Target, an ANTAR domain-containing protein from Sphingomonadaceae: MVQKRAVGGTLGSVREELAARIGMLDACIGLKRPDDLAREIDAIRDLANRNGMRPAVTVAQALEMALARGERGPLIHGWLAILRDAIGSERHDDAACDTFRAACAVRMFG

Starting binder: SREQLRRNVRADVPALPEILAAGDVDALRALTVEVMRRDGFDMGSPEAQAIAERRFRAALAVQRRVQRRLRRQ

Here is the predicted structure of the unmutated complex.
Amino acid sequence: MVQKRAVGGTLGSVREELAARIGMLDACIGLKRPDDLAREIDAIRDLANRNGMRPAVTVAQALEMALARGERGPLIHGWLAILRDAIGSERHDDAACDTFRAACAVRMFG
Amino acid sequence: SREQLRRNVRADVPALPEILAAGDVDALRALTVEVMRRDGFDMGSPEAQAIAERRFRAALAVQRRVQRRLRRQ
């Protein structure tokens, strides 16, 4: 059995790092400017992308769009909950991504 | 628990995978409104109803993509 290597550790290690970052953002939403929050979400998107975590990339991209459109701080808790679920997704195929895309769509437009 | 962690989309919209797979348009609209209500929108207002329609149309586009994929399998 060929073991998968990932930068900075296993996929489980990457998930733990991303969950920790999401937890910090969740705790600090009222303290961050939208631009600072968007920068942190993009860092999460990039790490998820480099590790093949396609549902997380889907949600992070949608959240970046929502932030660019003026999504309010209190509503970001719901977005971070979706992102946390996406980080934990066992599937990374198109069907999984579409499920998360729909979850984002019901929150996207104002 | 482990069961909670196995879902693609958890506590916020747990019914969504089944709604998408069934192509249930009415359920998708109802879910859209439900999410907005939980987020504090006054769903009796015309402004919130207009937002719900836009969000529902975006979600419907995704549901139609899912349905097309299922027909190809």
């Amino acid at each position: 059995m060929v073991q998968k290597r990932a930068v900075g550790g296993t996929l489980g290690s990457v998930r733990e790092e991303l969950a920790a970052r999401i937890g910090m953002l969740d705790a600090c939403i009222g303290l961050k400017r939208p631009d600072d929050l968007a920068r942190e979400i993009d860092a999460i998107r990039d790490l998820a992308n480099r590790n093949g975590m396609r549902p997380a990339v889907t949600v992070a991209q949608a959240l970046e769009m929502a932030l660019a459109r003026g999504e309010r701080g209190p509503l970001i808790h719901g977005w971070l909950a979706i992102l946390r679920d996406a980080i934990g997704s066992e599937r990374h195929d198109d069907a999984a991504c579409d499920t998360f895309r729909a979850a984002c769509a019901v929150r996207m437009f104002g | 628990s482990r069961e909670q962690l196995r879902r693609n989309v958890r506590a916020d919209v747990p019914a969504l995978p089944e709604i998408l797979a069934a192509g249930d348009v009415d359920a998708l609209r109802a879910l859209t409104v439900e999410v907005m209500r939980r987020d504090g929108f006054d769903m009796g207002s015309p402004e919130a109803q207009a937002i719900a329609e836009r969000r529902f149309r975006a979600a419907l586009a995704v549901q139609r993509r899912v349905q097309r994929r299922l027909r190809r399998q």

However plausible they look, the structures and binding effects described here are computed predictions, not measurements.

## Step 1: Arg2 and Ala21

Against the parent (the best design so far, here the starting binder), leucine in place of Arg2 and glutamate in place of Ala21 are predicted to make a better binder. In helix 1, Arg2 has no lasting partner, whereas Leu2 rests against target Pro74. Position 21 holds no contact either way, so the new nonpolar contact is the likelier cause, though it is not tested alone. Both changes carry forward.

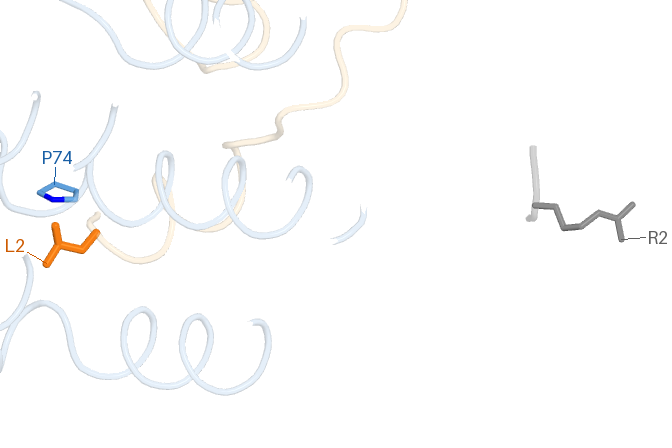
Leucine in place of Arg2 near target Pro74, with the old binder laid onto the new pose (old side chain gray, new orange, target blue). Only one of the repeated predictions is pictured each time, with dashes for its possible hydrogen bonds; a bond that most other predictions lack is treated as absent in the text.

## Step 2: Asp12 and Thr32

Were the binder to take tryptophan in place of both Asp12 and Thr32, the expected result would be a large loss of binding. Asp12 forms a salt bridge with target Arg107, and Thr32 grazes target Val106. The variant cannot be placed reliably, so lost charge pairing and excess bulk are only inferred causes. The parent stays.

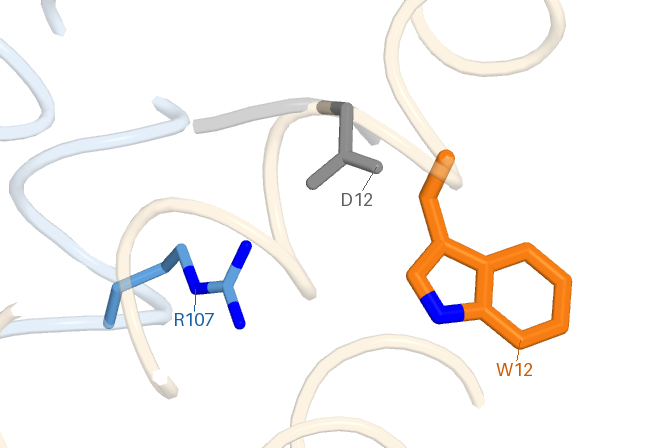
Tryptophan in place of Asp12, laid onto the parent's pose beside target Arg107.

## Step 3: Ala11 and Arg55

Introducing arginine in place of Ala11 and lysine in place of Arg55 raises predicted affinity. Position 11 gives up its contacts with target Ile82 and Asp85. Lys55 keeps hydrogen bonds to the backbone of target Arg107 and Phe109, but its packing shrinks to target Val106. These losses do not explain the gain, which may come from Leu2 newly meeting target Asp26 and His77, and Leu5 also reaching that histidine. Both changes are kept.

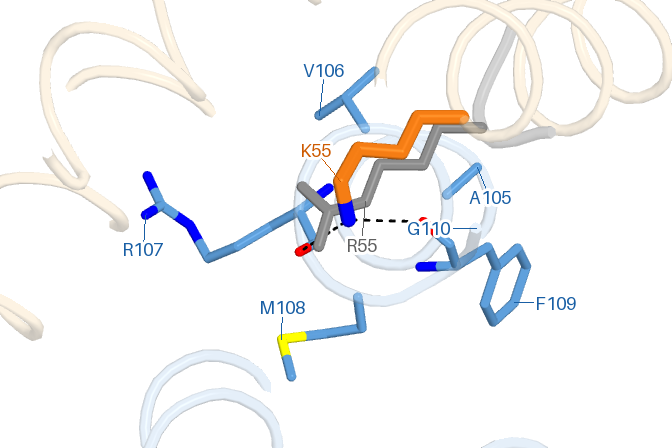
Lysine in place of Arg55, with target Ala105 through Gly110.

## Step 4: Arg6 and Val62

Tyrosine in place of Arg6 with tryptophan in place of Val62 is flagged in prediction as probably far looser than the parent. Arg6 pairs with target Asp26, while Val62, in helix 3, nestles against target Asp98, Arg101 and Ala102. No dependable complex emerges, perhaps because tyrosine lacks the charge or tryptophan overfills the valine's space. Neither is kept.

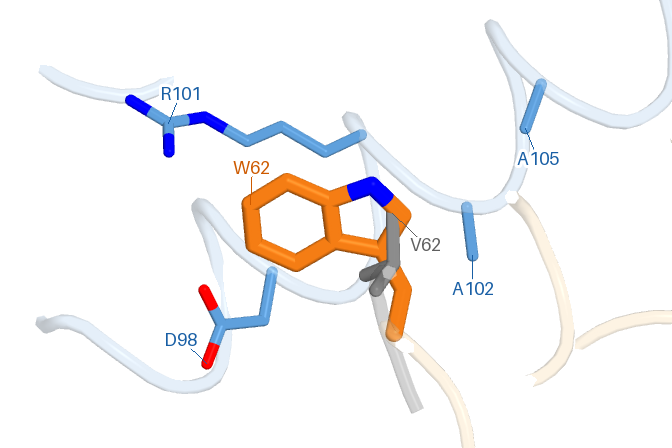
Tryptophan in place of Val62, with target Asp98, Arg101, Ala102 and Ala105.

## Step 5: Leu2 and Val62

Against the parent, lysine in place of Leu2 and phenylalanine in place of Val62 are predicted to leave a much poorer binder. Its placement is uncertain. Lysine may disturb the leucine's packing against target Asp26 and His77, and another setback with an aromatic at position 62 suggests limited room there, without proving it. The parent stands.

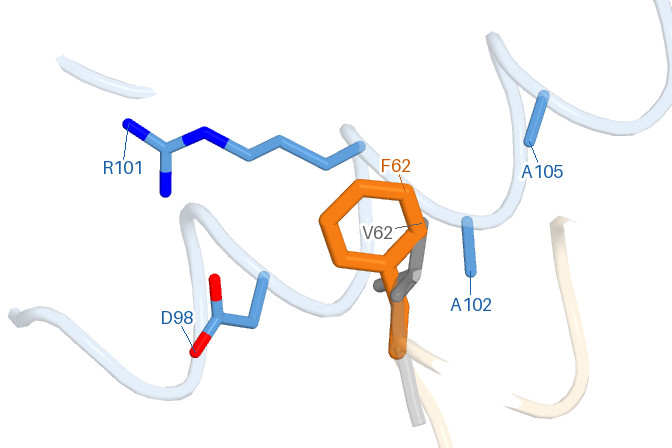
Phenylalanine in place of Val62, with target Asp98, Arg101, Ala102 and Ala105.

## Step 6: Asn8 and Val66

With alanine in place of Asn8 and asparagine in place of Val66, modelled binding would fall sharply. Asn8 only brushes target Arg107, whereas Ala8 lies against target Ser89 and Phe100. Polar Asn66 loses the valine's close fit with target Asp98. The binder shifts, gaining contacts with target Glu90 and Arg91 but pulling Leu2 and Leu5 off target His77, apparently a poor trade. Both changes are dropped.

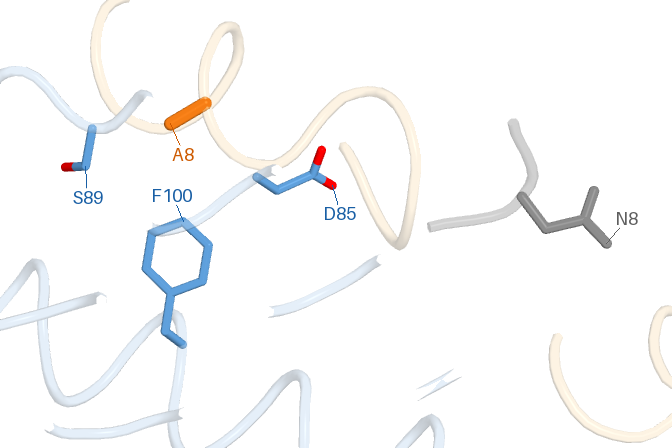
Alanine in place of Asn8, with the old binder laid onto the new pose near target Asp85, Ser89 and Phe100.

## Step 7: Val9 and Thr32

Introducing tryptophan in place of both Val9 and Thr32 greatly lowers computed affinity. Val9 fits among target Ala81, Ile82, Asp85 and Arg107, where an indole ring may be too large. The variant has no trustworthy pose, and Trp32, shared with step 2, could equally be responsible. The parent is retained.

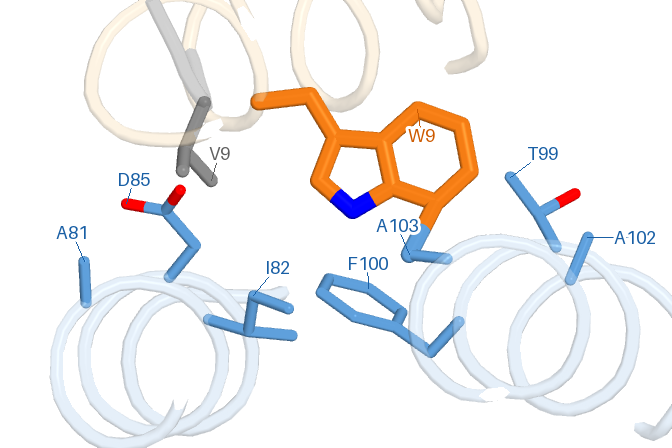
Tryptophan in place of Val9, with target residues including Ala81, Ile82, Asp85 and Phe100.

## Step 8: Asp12 and Arg69

Asparagine in place of Asp12 with valine in place of Arg69 is expected to bind far more loosely than the parent. Each removes a charge used in a salt bridge: Asp12 to target Arg107, and Arg69 to target Asp98. The new geometry is unresolved, but since neither change adds bulk, lost charge pairing is a reasonable inference. Neither carries forward.

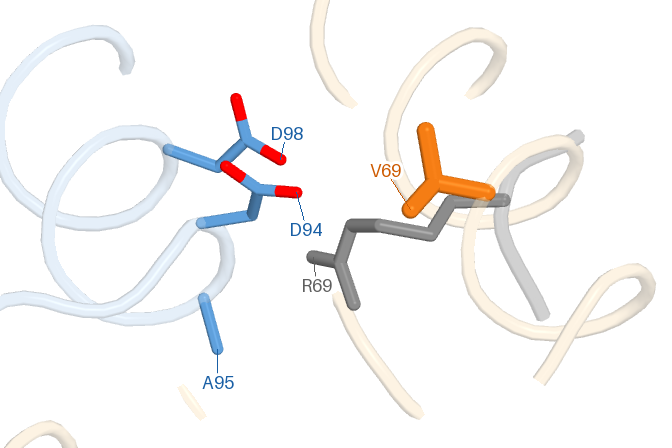
Valine in place of Arg69, laid onto the parent's pose beside target Asp94, Ala95 and Asp98.

## Step 9: Leu5 and Val35

Compared with the parent, tyrosine in place of Leu5 and glycine in place of Val35 are predicted to give a far poorer binder. Tyr5 hydrogen-bonds to the backbone of target Pro74 but loses the leucine's contacts with target Ala81 and Arg107. Gly35 has no side chain to cover target Val106 and Arg107, and may also loosen helix 2. Both are discarded.

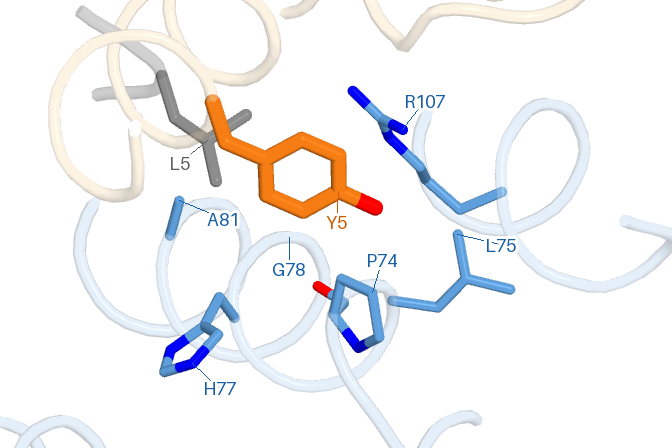
Tyrosine in place of Leu5, with target residues including Pro74, His77, Ala81 and Arg107.

## Step 10: Arg54 and Arg65

Were the binder to adopt glutamate in place of Arg54 and histidine in place of Arg65, predicted binding would drop steeply. Glu54 loses the hydrogen bond to the backbone of target Gly110, and His65 merely skims target Asp98, where arginine forms a salt bridge. Ala58 also leaves target Phe109. The shorter replacements probably lack the reach and charge for these sites. The parent stays.

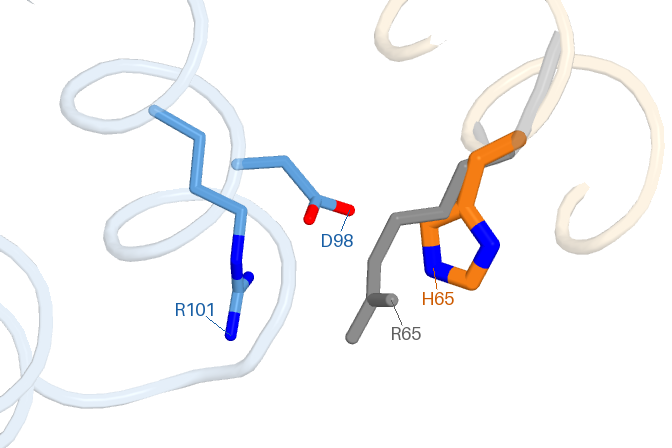
Histidine in place of Arg65, with target Asp98 and Arg101.

## Step 11: Pro17 and Lys55

Introducing alanine in place of Pro17 and arginine in place of Lys55 raises modelled affinity. Ala17 touches target Thr99 as proline does, while Arg55 again spreads across target Ala105 through Phe109. Leu16 gains target Val106, and Leu20 gains target Thr99. Removing proline may relax helix 1, and arginine's wider coverage may help, but the reverse swap accompanies a gain in step 3, so arginine cannot be given the credit. Both changes carry forward.

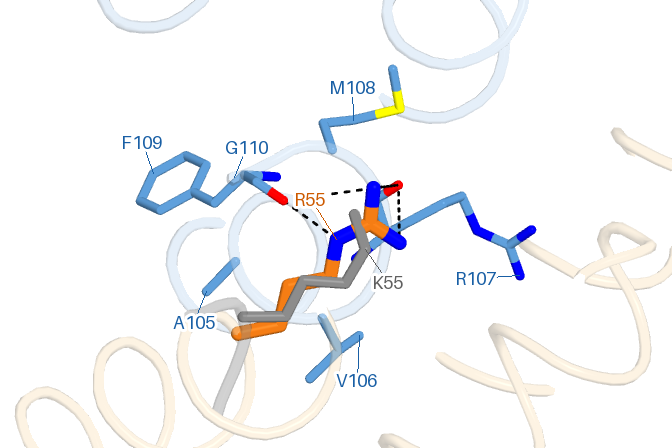
Arginine in place of Lys55, with target Ala105 through Gly110.

## Step 12: Asp12 and Ala17

Histidine in place of Asp12 with threonine in place of Ala17 is flagged by the prediction as probably much looser than the parent. Thr17 adds a hydrogen bond to target Thr99, but mostly neutral His12 loses the salt bridge to target Arg107. Val9, Leu16 and Arg54 also shed contacts. Together with steps 2 and 8, this suggests that position 12 needs its negative charge. Neither is kept.

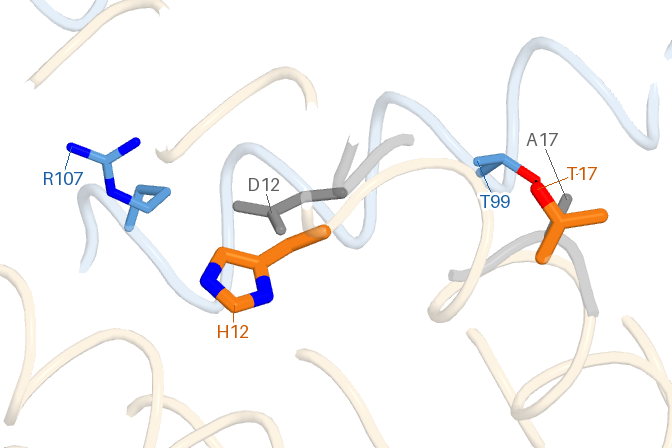
Threonine in place of Ala17 and histidine in place of Asp12, with target Thr99 and Arg107.

## Step 13: Arg6 and Asp39

Against the parent, tryptophan in place of Arg6 and asparagine in place of Asp39 are predicted to leave a much weaker binder. The parent's salt bridges from Arg6 to target Asp26 and from Asp39 to target Arg107 cannot form with neutral replacements. Either loss could matter, but there is no reliable structure to tell them apart. The parent stands.

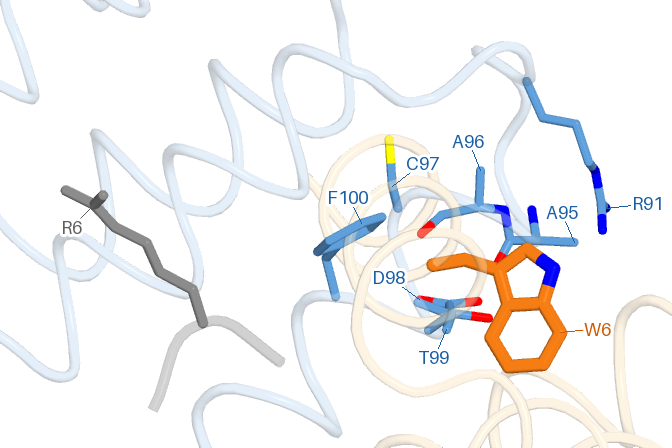
Tryptophan in place of Arg6, laid onto the parent's pose, with target Arg91 and Ala95 through Phe100.

## Step 14: Leu16 and Arg55

With serine in place of Leu16 and tyrosine in place of Arg55, the computed result would be a large loss of binding. Leu16 covers a nonpolar patch of target Ala102, Ala103 and Val106, which small, polar serine presumably suits poorly. Tyrosine may also fail to reproduce arginine's hydrogen bonds to the target backbone. No convincing pose is found, and both are dropped.

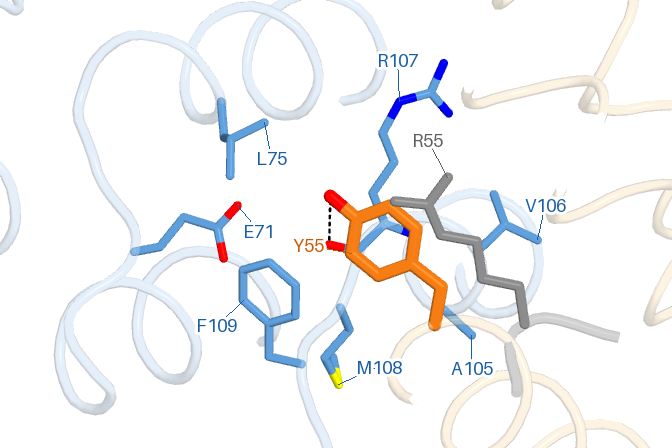
Tyrosine in place of Arg55, with target Glu71, Leu75 and Ala105 through Phe109.

## Step 15: Leu5 and Arg55

Introducing alanine in place of Leu5 and tyrosine in place of Arg55 sharply lowers predicted affinity. Ala5 seems too short to keep the leucine's packing against target His77, Ala81 and Arg107. Tyr55 leans on target Val106 and Arg107 but lacks arginine's hydrogen bonds to the target backbone. Arg6 also loses its salt bridge to target Asp26. The parent is retained.

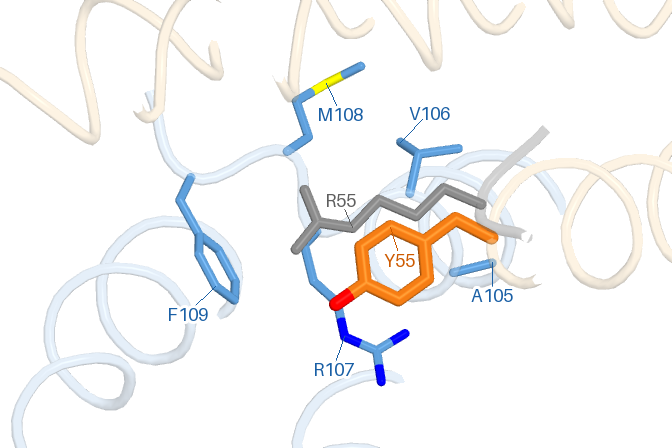
Tyrosine in place of Arg55, with target Ala105 through Phe109.

## Step 16: Leu2 and Arg55

Phenylalanine in place of Leu2 with leucine in place of Arg55 is expected to be far looser than the parent. Phe2 trades target His77 for target Leu80 and Ala81, and Arg6 again loses its salt bridge. Leu55 still contacts target Val106, Met108 and Phe109, but its side chain cannot donate hydrogen bonds, hinting that packing alone is insufficient there. Neither is kept.

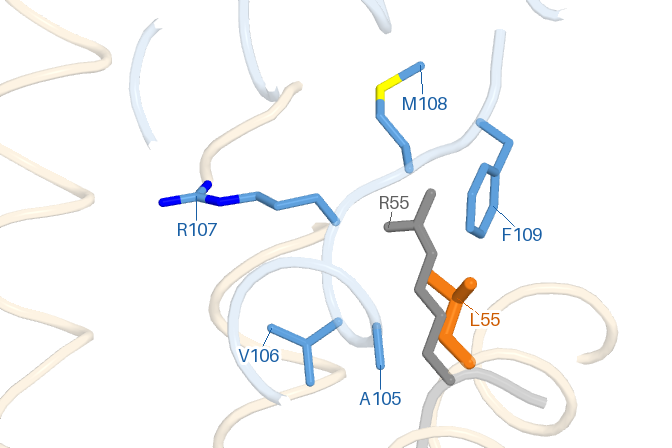
Leucine in place of Arg55, with target Ala105 through Phe109.

## What the target wants

The best design comes from step 11 and is predicted to bind far better than the start, from which it differs by Leu2, Arg11, Ala17 and Glu21.

Final binder: SLEQLRRNVRRDVPALAEILEAGDVDALRALTVEVMRRDGFDMGSPEAQAIAERRFRAALAVQRRVQRRLRRQ

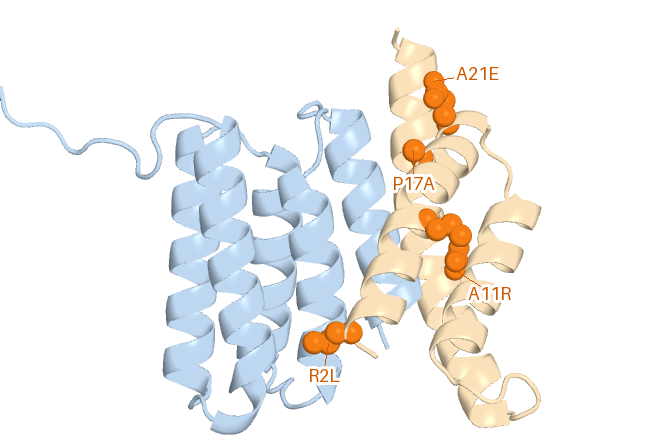
The final complex, with the target pale blue, the binder pale orange and side chains that differ from the start as orange spheres.

Because changes come in pairs, preferences at single positions are inferred. The predictions favor complementary charges: binder Asp12 and Asp39 around target Arg107, binder Arg6 by target Asp26, and binder Arg69 by target Asp98. The backbone at the target's C-terminus appears to suit long, positive hydrogen-bond donors, namely arginine at binder position 54 and arginine or lysine at 55.

For packing, the predictions favor aliphatic side chains. Binder Leu2 and Leu5 meet target His77, binder Leu16 and Val35 cover target Val106, and compact valines at binder positions 9 and 62 fit against the target's helices. They argue against neutralizing the paired charges, shrinking positions 5, 16 or 35, putting tyrosine or leucine at 55, and adding bulky aromatics at 9, 32 or 62.